Minibinder design against a TetR family regulator

The target was a TetR family transcriptional regulator from the Rhizobium/Agrobacterium group.

Target sequence: MATSVRERILAAGLERFHALGYDGCGVQEISDTAGVPKGSFYNHFQSKEELAIAVLEQYAASSHREILFDANLAPLDRIRCHFELCLARHQQYGFDRGCLIANLTAESSTAVPALQAALRSDLDRWTQSLAAAVKAAQEIGQVRSDIEASELARFLVSSWEGCELRTKLTGDRGPLDDFFKMAFVLLSNVGPHQP

Starting binder sequence: SSGLSPSSRKLVFLITLKDTMDFHFQKMIMVLNQFIHKAENSDDDEDKIELAEEHLKKLKKIKKKMKKQLDEAIEEYRSQ

Folding the sequences together gives this model.
């Protein structure tokens, strides 16, 4: 089946929002990038905000969060594979693009309340998925059990987002490599203290 | 990274390959659609537009076949 006009607009929206930010591009530029008339845009999306929400959903779906529930992987490997795939996505887009979710979050305002709500919901779902893998790892002794899984997961998400922000500035994978080194030290059991 | 098992590393490799190919095919399709759109607006030669559309169809078919092959490889790996 050929790519639909809607799918072409979504792909263009993802590319332009990721490259230029939400405020940095308009409906005309997105339509031109998609190779469609501006009128065709409005046949599929009522607004730039509606498109941004659909783009967010597509970006989140392509983040391979299902790997955090993959029973064929040891729980700690689920966590490592997830972040390895996130790193690989930066290689595709360039390290100076950052994370679409983090970029839109930093740009969001009360003028785009539906987008803000969608971003909040997505970050909560991501954190919950990660917490499930952390909890599974704790249950088999792969991850420290003296800190709640939800707290570790929130910190990992926040730390990854912070490293992505730094990567936007430096243009290289260094800050993301720091995440891998430090995050898995944090998750490890920390010596002779036994409950 | 170095903490992954060999089997987990292979899974990450297959998923990364699929994503990388999807990304590049999407960019090629987007560029070709832009050329067709501009040609249609310029009252360009109909034969040129038809040729471009033919190649776009072939490109989409190749993308679909490669995606199917990679999906099958990933599923086979996960079924073990």
């Amino acid at each position: 089946m050929a790519t639909s006009v809607r799918e072409r607009i979504l792909a263009a929206g993802l590319e332009r929002f990721h490259a230029l930010g939400y405020d940095g591009c308009g409906v005309q530029e997105i339509s031109d990038t998609a190779g469609v008339p501006k009128g065709s845009f409005y046949n599929h999306f009522q607004s730039k905000e509606e498109l941004a929400i659909a783009v967010l959903e597509q970006y989140a779906a392509s983040s391979h969060r299902e790997i955090l529930f993959d029973a064929n992987l040891a729980p700690l490997d689920r966590i490592r594979c997830h972040f390895e795939l996130c790193l690989a996505r930066h290689q595709q887009y360039g390290f100076d693009r950052g994370c679409l979710i983090a970029n839109l979050t930093a740009e969001s305002s009360t003028a785009v309340p539906a987008l803000q709500a969608a971003l909040r919901s997505d970050l909560d779902r991501w954190t919950q998925s990660l917490a499930a893998a952390v909890k599974a790892a704790q249950e088999i002794g792969q991850v420290r059990s003296d800190i709640e899984a939800s707290e570790l997961a929130r910190f990992l998400v926040s730390s990854w987002e912070g490293c992505e922000l730094r990567t936007k500035l430096t243009g290289d994978r260094g800050p993301l490599d720091d995440f891998f080194k430090m995050a898995f030290v944090l998750l490890s059991n920390v010596g002779p203290h036994q409950p | 990274s170095s903490g992954l098992s060999p089997s987990s590393r292979k899974l990450v490799f297959l998923i990364t390959l699929k994503d990388t190919m999807d990304f590049h095919f999407q960019k090629m399709i987007m560029v070709l659609n832009q050329f067709i759109h501009k040609a249609e607006n310029s009252d360009d030669d109909e034969d040129k537009i038809e040729l471009a559309e033919e190649h776009l169809k072939k490109l989409k078919k190749i993308k679909k076949k490669m995606k199917k092959q990679l999906d099958e490889a990933i599923e086979e790996y996960r079924s073990q």

All structures and binding outcomes given here were predicted by computation, not measured.

Round 1. Mutating binder leucine 4 to glutamine and glutamine 34 to asparagine was a step backward from the starting design in predicted binding. Leu4, in a loop, had rested against target Asp77, Arg80 and Cys81, while Gln34, in helix 1, had hydrogen-bonded to the backbone of target Thr33. The mutant could not be placed reliably, so lost hydrophobic packing and shorter reach were only possible explanations. The starting sequence remained the working design.

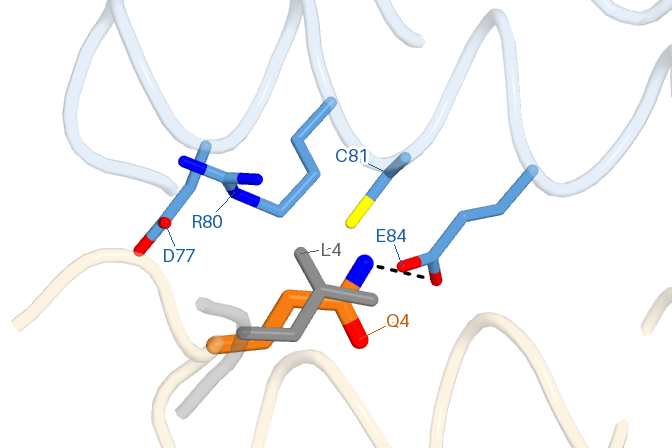
Leucine 4 to glutamine near target Asp77, Arg80, Cys81 and Glu84, with the old side chain gray, the new one orange and target residues blue. The close-ups each come from a single predicted structure, whose polar contacts are dashed; only those that persist from model to model count as bonds in the text.

Round 2. Histidine 37 to asparagine, with glutamate 53 to lysine, rendered the modelled binder neither more nor less potent. In helix 1, His37 had covered target Gly35, Val36 and Pro37, whereas Asn37 reached only Gly35, suggesting that full coverage of this loop was dispensable. Binder position 53 made no lasting contact either way. Neither mutation was kept.

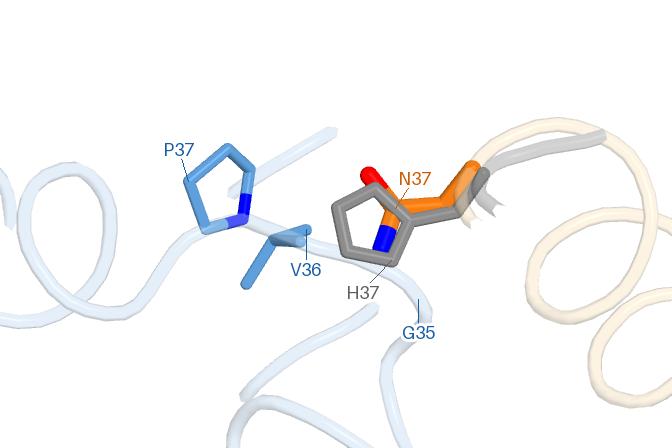
Histidine 37 to asparagine beside target Gly35, Val36 and Pro37.

Round 3. Under serine 1 to valine and isoleucine 15 to aspartate, the predicted interface became far weaker. Binder Ser1 had only grazed target Glu84, but Ile15, in helix 1, had nestled against target His64 and Leu85. No dependable bound arrangement emerged. Putting a charge against leucine was a plausible cause, though not isolated, and both mutations were dropped.

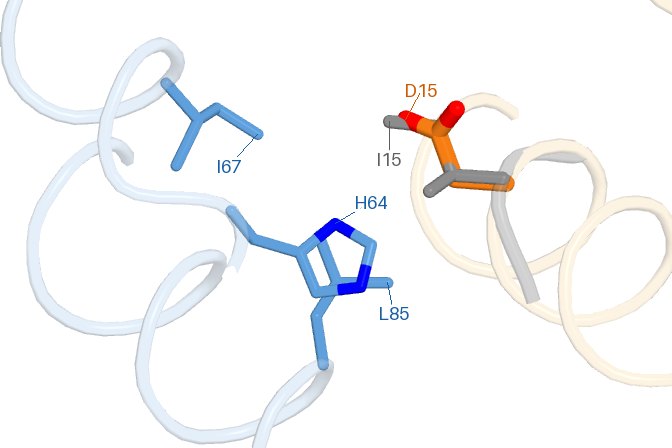
Isoleucine 15 to aspartate near target His64, Ile67 and Leu85.

Round 4. Against the working design, arginine 78 to tyrosine likely won on computed binding. In helix 2, Arg78 had formed a salt bridge with target Asp70 and a backbone hydrogen bond to target Asn72. Tyr78 hydrogen-bonded to Asp70 and lay against both residues, while binder Ser8 gained packing against target Asp77. A ring with a polar tip apparently suited this loop better than a flexible, charged chain. The mutation was kept.

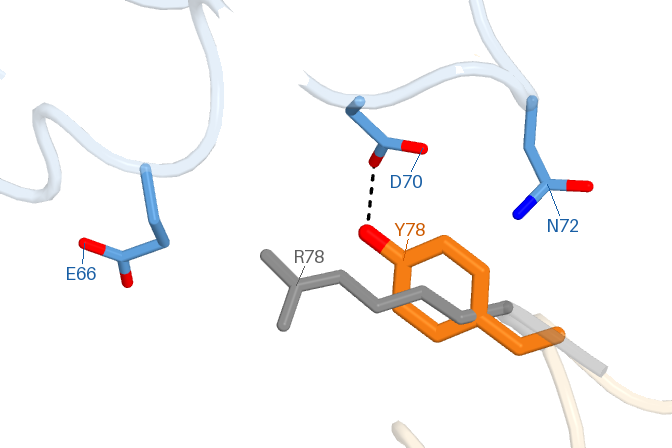
Arginine 78 to tyrosine near target Glu66, Asp70 and Asn72.

Round 5. Lysine 60 to glutamate, with tyrosine 77 to tryptophan, presumably made the binder superior to the working design in modelled binding. Both sat in helix 2. Where Lys60 had lacked a stable contact, Glu60 met target Ala2 and hydrogen-bonded to target Thr3, including its backbone. Tyr77 had brushed target Leu73, whereas the larger Trp77 lay against target Asn72 and Leu73. Binder Lys27 also gained a salt bridge to target Glu15. Either mutation could have been responsible, and both were carried forward.

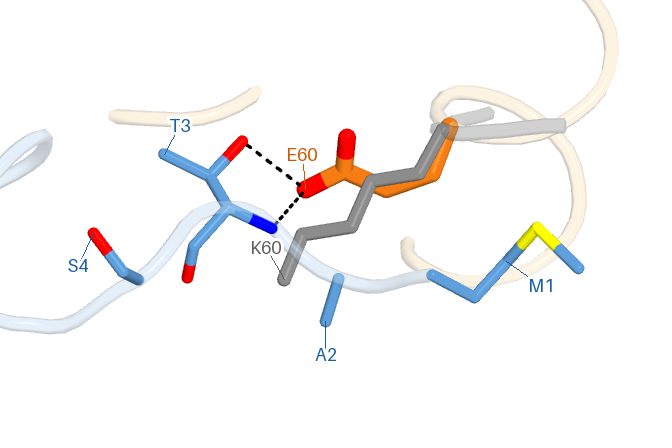
Lysine 60 to glutamate beside target Met1, Ala2, Thr3 and Ser4.

Round 6. The model suggested that glycine 3 to aspartate, with glutamate 60 to alanine, did not appreciably affect recognition of the target. Binder loop position 3 stayed at the fringe of target Arg80. Ala60 gave up the contacts with target Ala2 and Thr3, hinting that they contributed little. The working design was unchanged.

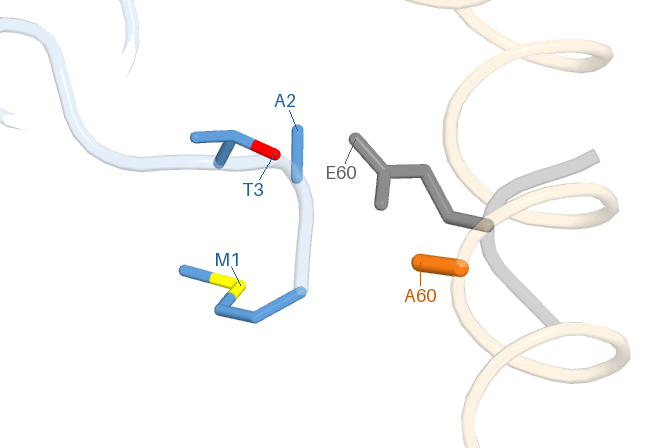
Glutamate 60 to alanine beside target Met1, Ala2 and Thr3.

Round 7. Phenylalanine 23 to valine, with isoleucine 29 to tyrosine, was neither a gain nor a loss in predicted binding. In helix 1, Phe23 had leaned on target Gln92 and Tyr93, while Val23 reached only Tyr93. Tyr29 settled against target Ala2 and Thr3, where Ile29 had only skimmed Thr3. The binder's Lys27 salt bridge and a hydrogen bond from its Glu60 to target Thr3 disappeared. Gains and losses may have cancelled, and neither mutation was retained.

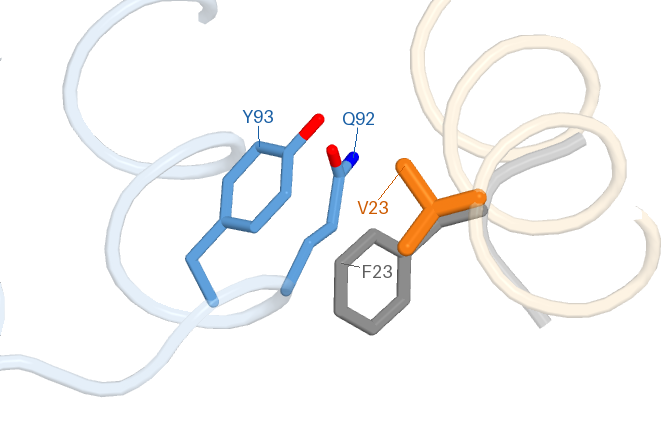
Phenylalanine 23 to valine near target Gln92 and Tyr93.

Round 8. Aspartate 19 to valine, with lysine 27 to glutamine, rendered the binder far less potent in the prediction. In helix 1, Asp19 had sat against target His64 and hydrogen-bonded to it, whereas nonpolar Val19 scarcely reached target His64 or Gln92. Neutral Gln27 lost the salt bridge to target Glu15. That bridge had vanished in round 7 without net cost, making position 19 the likelier cause. Both mutations were discarded.

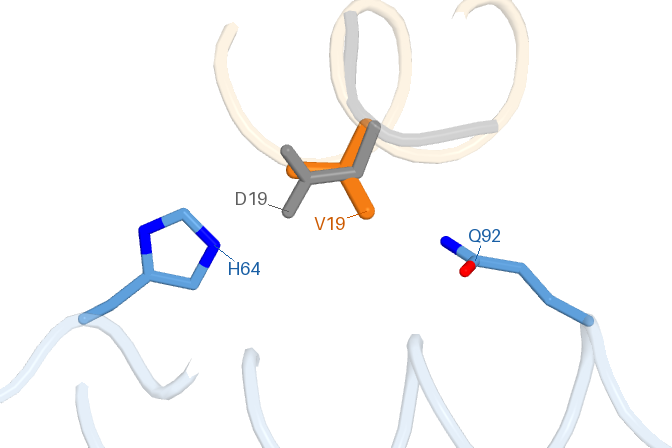
Aspartate 19 to valine near target His64 and Gln92.

Round 9. Under phenylalanine 23 to methionine and tyrosine 78 to tryptophan, the computed interface became weaker. Met23 preserved the packing against target Gln92 and Tyr93. Trp78 lost target Asp70 and made only a backbone hydrogen bond to target Asn72, perhaps because the bulkier ring lacked tyrosine's hydroxyl. Elsewhere in the binder, Leu11 gained contact with target Ile67, while the Ser8 packing and Lys27 salt bridge were lost. The pair was dropped.

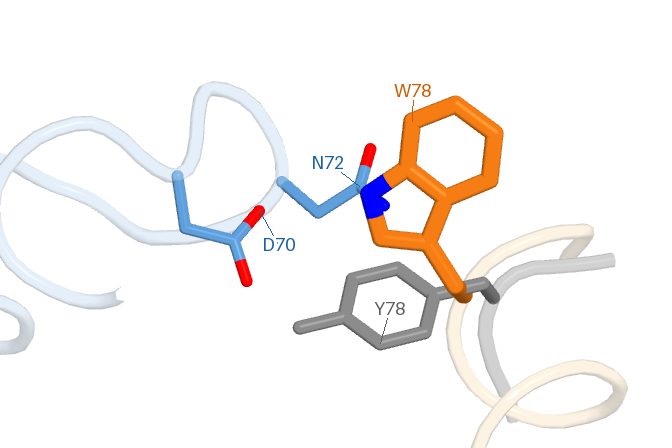
Tyrosine 78 to tryptophan beside target Asp70 and Asn72.

Round 10. Against the working design, leucine 11 to lysine with tyrosine 78 to lysine likely lost on predicted binding. In helix 1, Lys11 traded leucine's contact with target Leu73 for packing against target Ile67 and a salt bridge to target Asp70. Lys78 gave up tyrosine's hold on that loop, merely grazing target Asn72, and the binder's Lys27 bridge disappeared. The new charge pair apparently could not replace the lost packing. Neither mutation was kept.

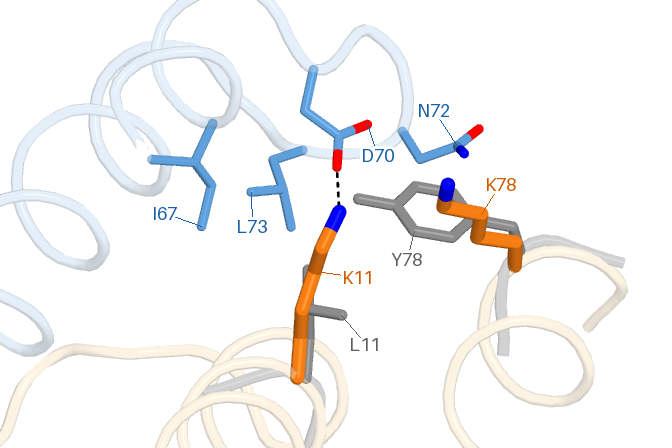
Leucine 11 to lysine and tyrosine 78 to lysine near target Ile67, Asp70, Asn72 and Leu73.

Round 11. Phenylalanine 23 to histidine presumably left the binder on par with the working design in modelled binding. His23 still lay against target Gln92 and Tyr93 and added a hydrogen bond to the Gln92 backbone, while binder Lys27 lost its bridge. A polar ring seemed to serve about as well as a nonpolar one. Phe23 stayed.

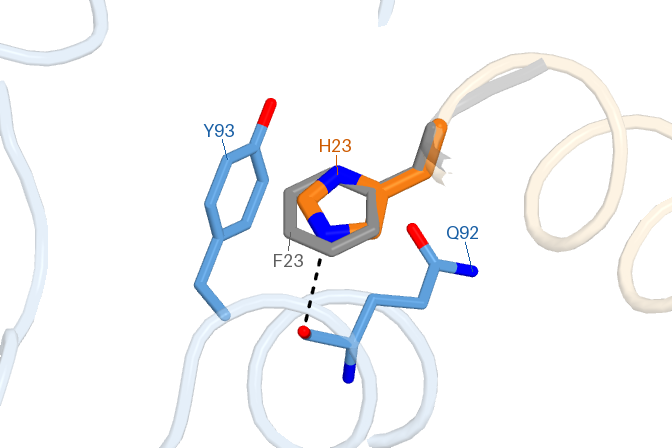
Phenylalanine 23 to histidine near target Gln92 and Tyr93.

Round 12. The model suggested that threonine 20 to asparagine, with histidine 24 to glutamate, enhanced recognition of the target. In helix 1, Asn20 hydrogen-bonded to target Gln92 as Thr20 had, and position 24 had no persistent contact before or after. Binder Asp19 gained a backbone hydrogen bond to target Gln92. However, the binder lost its Ser5 hydrogen bond and Ser8 packing at target Asp77, along with its Lys27 bridge. These contacts did not clearly explain the gain. Both mutations entered the working design.

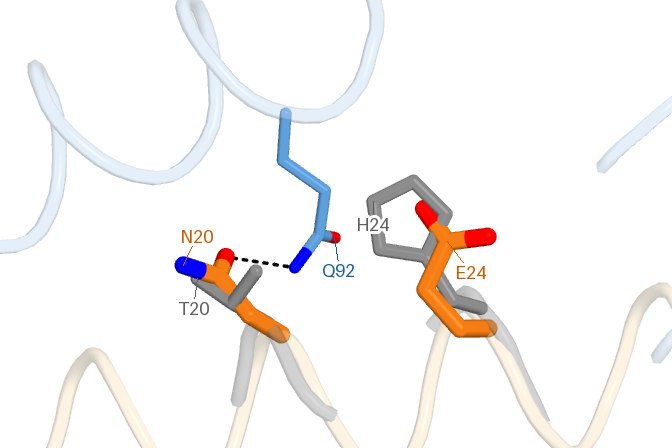
Threonine 20 to asparagine and histidine 24 to glutamate, shown with target Gln92.

Round 13. Histidine 37 to tyrosine, with glutamate 60 to valine, brought neither gain nor loss in computed binding. Tyr37 covered target Gly35, Val36 and Pro37 as histidine had. Val60 kept target Ala2 but lost the hydrogen bonds to target Thr3, which again appeared optional. Binder Ser5 regained its bond to target Asp77, binder Leu56 reached target Ala2, and binder Met30 left target Thr33. The pair was not adopted.

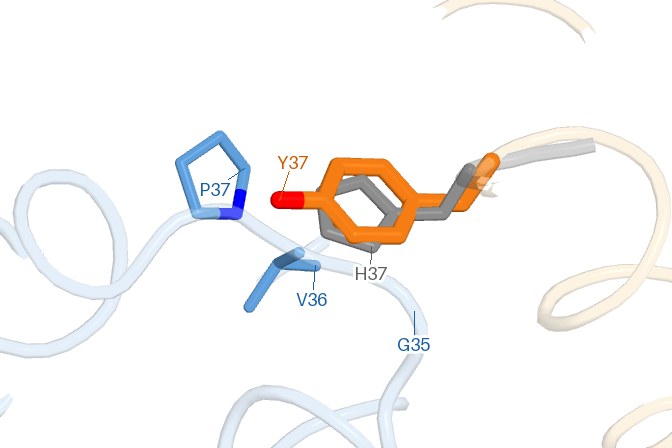
Histidine 37 to tyrosine beside target Gly35, Val36 and Pro37.

Round 14. Threonine 16 to isoleucine, with histidine 37 to phenylalanine, left the binder's predicted potency about the same. In helix 1, Ile16 kept threonine's contact with target Ala88 and added target Leu85, while Phe37 covered the same loop as His37. Binder Ser5 and Ser8 recovered their lost contacts with target Asp77. The extra hydrophobic surface brought no evident benefit, and the working design stood.

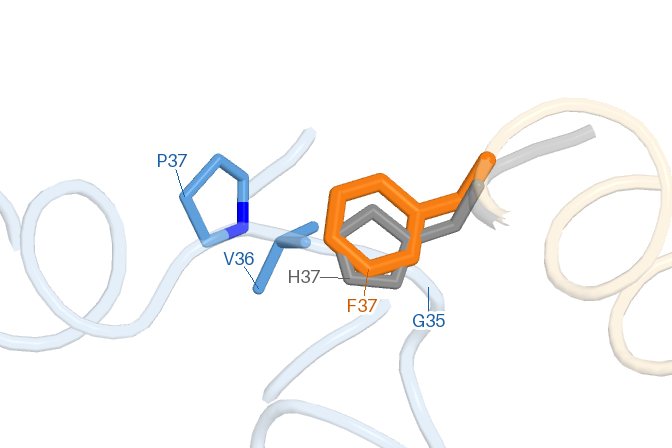
Histidine 37 to phenylalanine beside target Gly35, Val36 and Pro37.

Round 15. Under aspartate 19 to alanine, the modelled interface became weaker. Asp19 had rested on target His64 and hydrogen-bonded to it, with a backbone hydrogen bond to target Gln92 as well. Ala19 only brushed Gln92. This lone mutation supported the inference from round 8, since neither alanine nor valine offered a polar side chain for the histidine. Asp19 was retained.

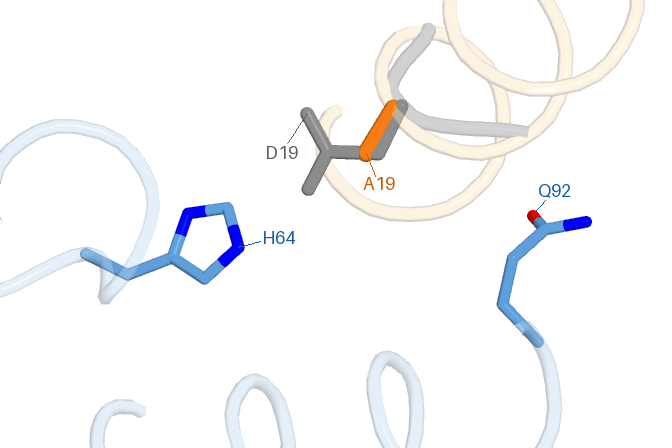
Aspartate 19 to alanine near target His64 and Gln92.

Round 16. Against the working design, aspartate 43 to glycine with lysine 61 to glutamate likely tied on predicted binding. Neither binder position, 43 in a loop or 61 in helix 2, engaged the target consistently before or after, which probably explained the tie. Neither mutation was kept.

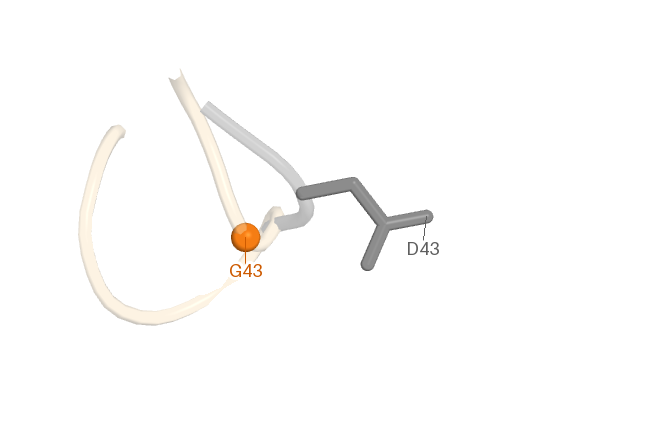
Aspartate 43 to glycine, with no target residue close enough to be drawn.

The best design was the one from round 12, and its predicted binding was far better than that of the start. It carried threonine 20 to asparagine, histidine 24 to glutamate, lysine 60 to glutamate, tyrosine 77 to tryptophan and arginine 78 to tyrosine.

Final binder sequence: SSGLSPSSRKLVFLITLKDNMDFEFQKMIMVLNQFIHKAENSDDDEDKIELAEEHLKKLEKIKKKMKKQLDEAIEEWYSQ

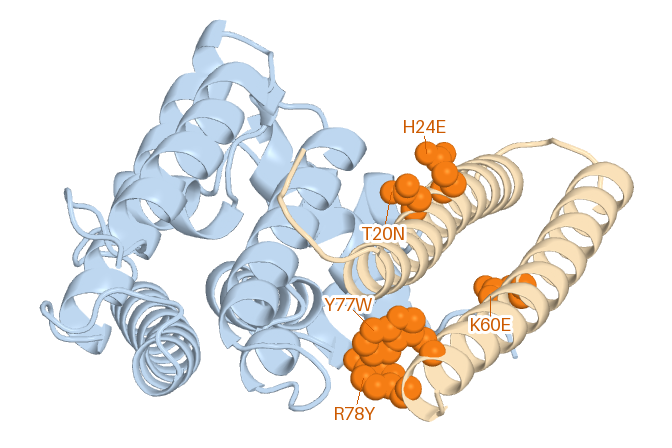
The whole final complex, with the target pale blue, the binder pale orange and side chains that differ from the start as orange spheres.

The predictions favored a binder that combined hydrophobic packing with well-placed hydrogen bonds. The clearest preferences, each isolated by a single mutation, were aspartate at binder position 19, facing target His64 and Gln92, and tyrosine at 78, against target Asp70 and Asn72. Paired mutations suggested keeping hydrophobic side chains at binder position 4 near target Cys81, at 11 near target Leu73, and at 15 near target His64 and Leu85. They also supported binder Trp77 against target Asn72 and Leu73, binder Asn20 together with Glu24, and possibly binder Gln34 for its reach to target Thr33.

Other binder positions appeared tolerant. Position 23 accepted histidine, 37 accepted asparagine or other aromatic rings, and the Glu60 hydrogen bonds and Lys27 salt bridge seemed optional. The predictions disfavored small nonpolar residues at 19 and, with the uncertainty of paired mutations, glutamine at 4, asparagine at 34, a charge at 11 or 15, and tryptophan or lysine at 78.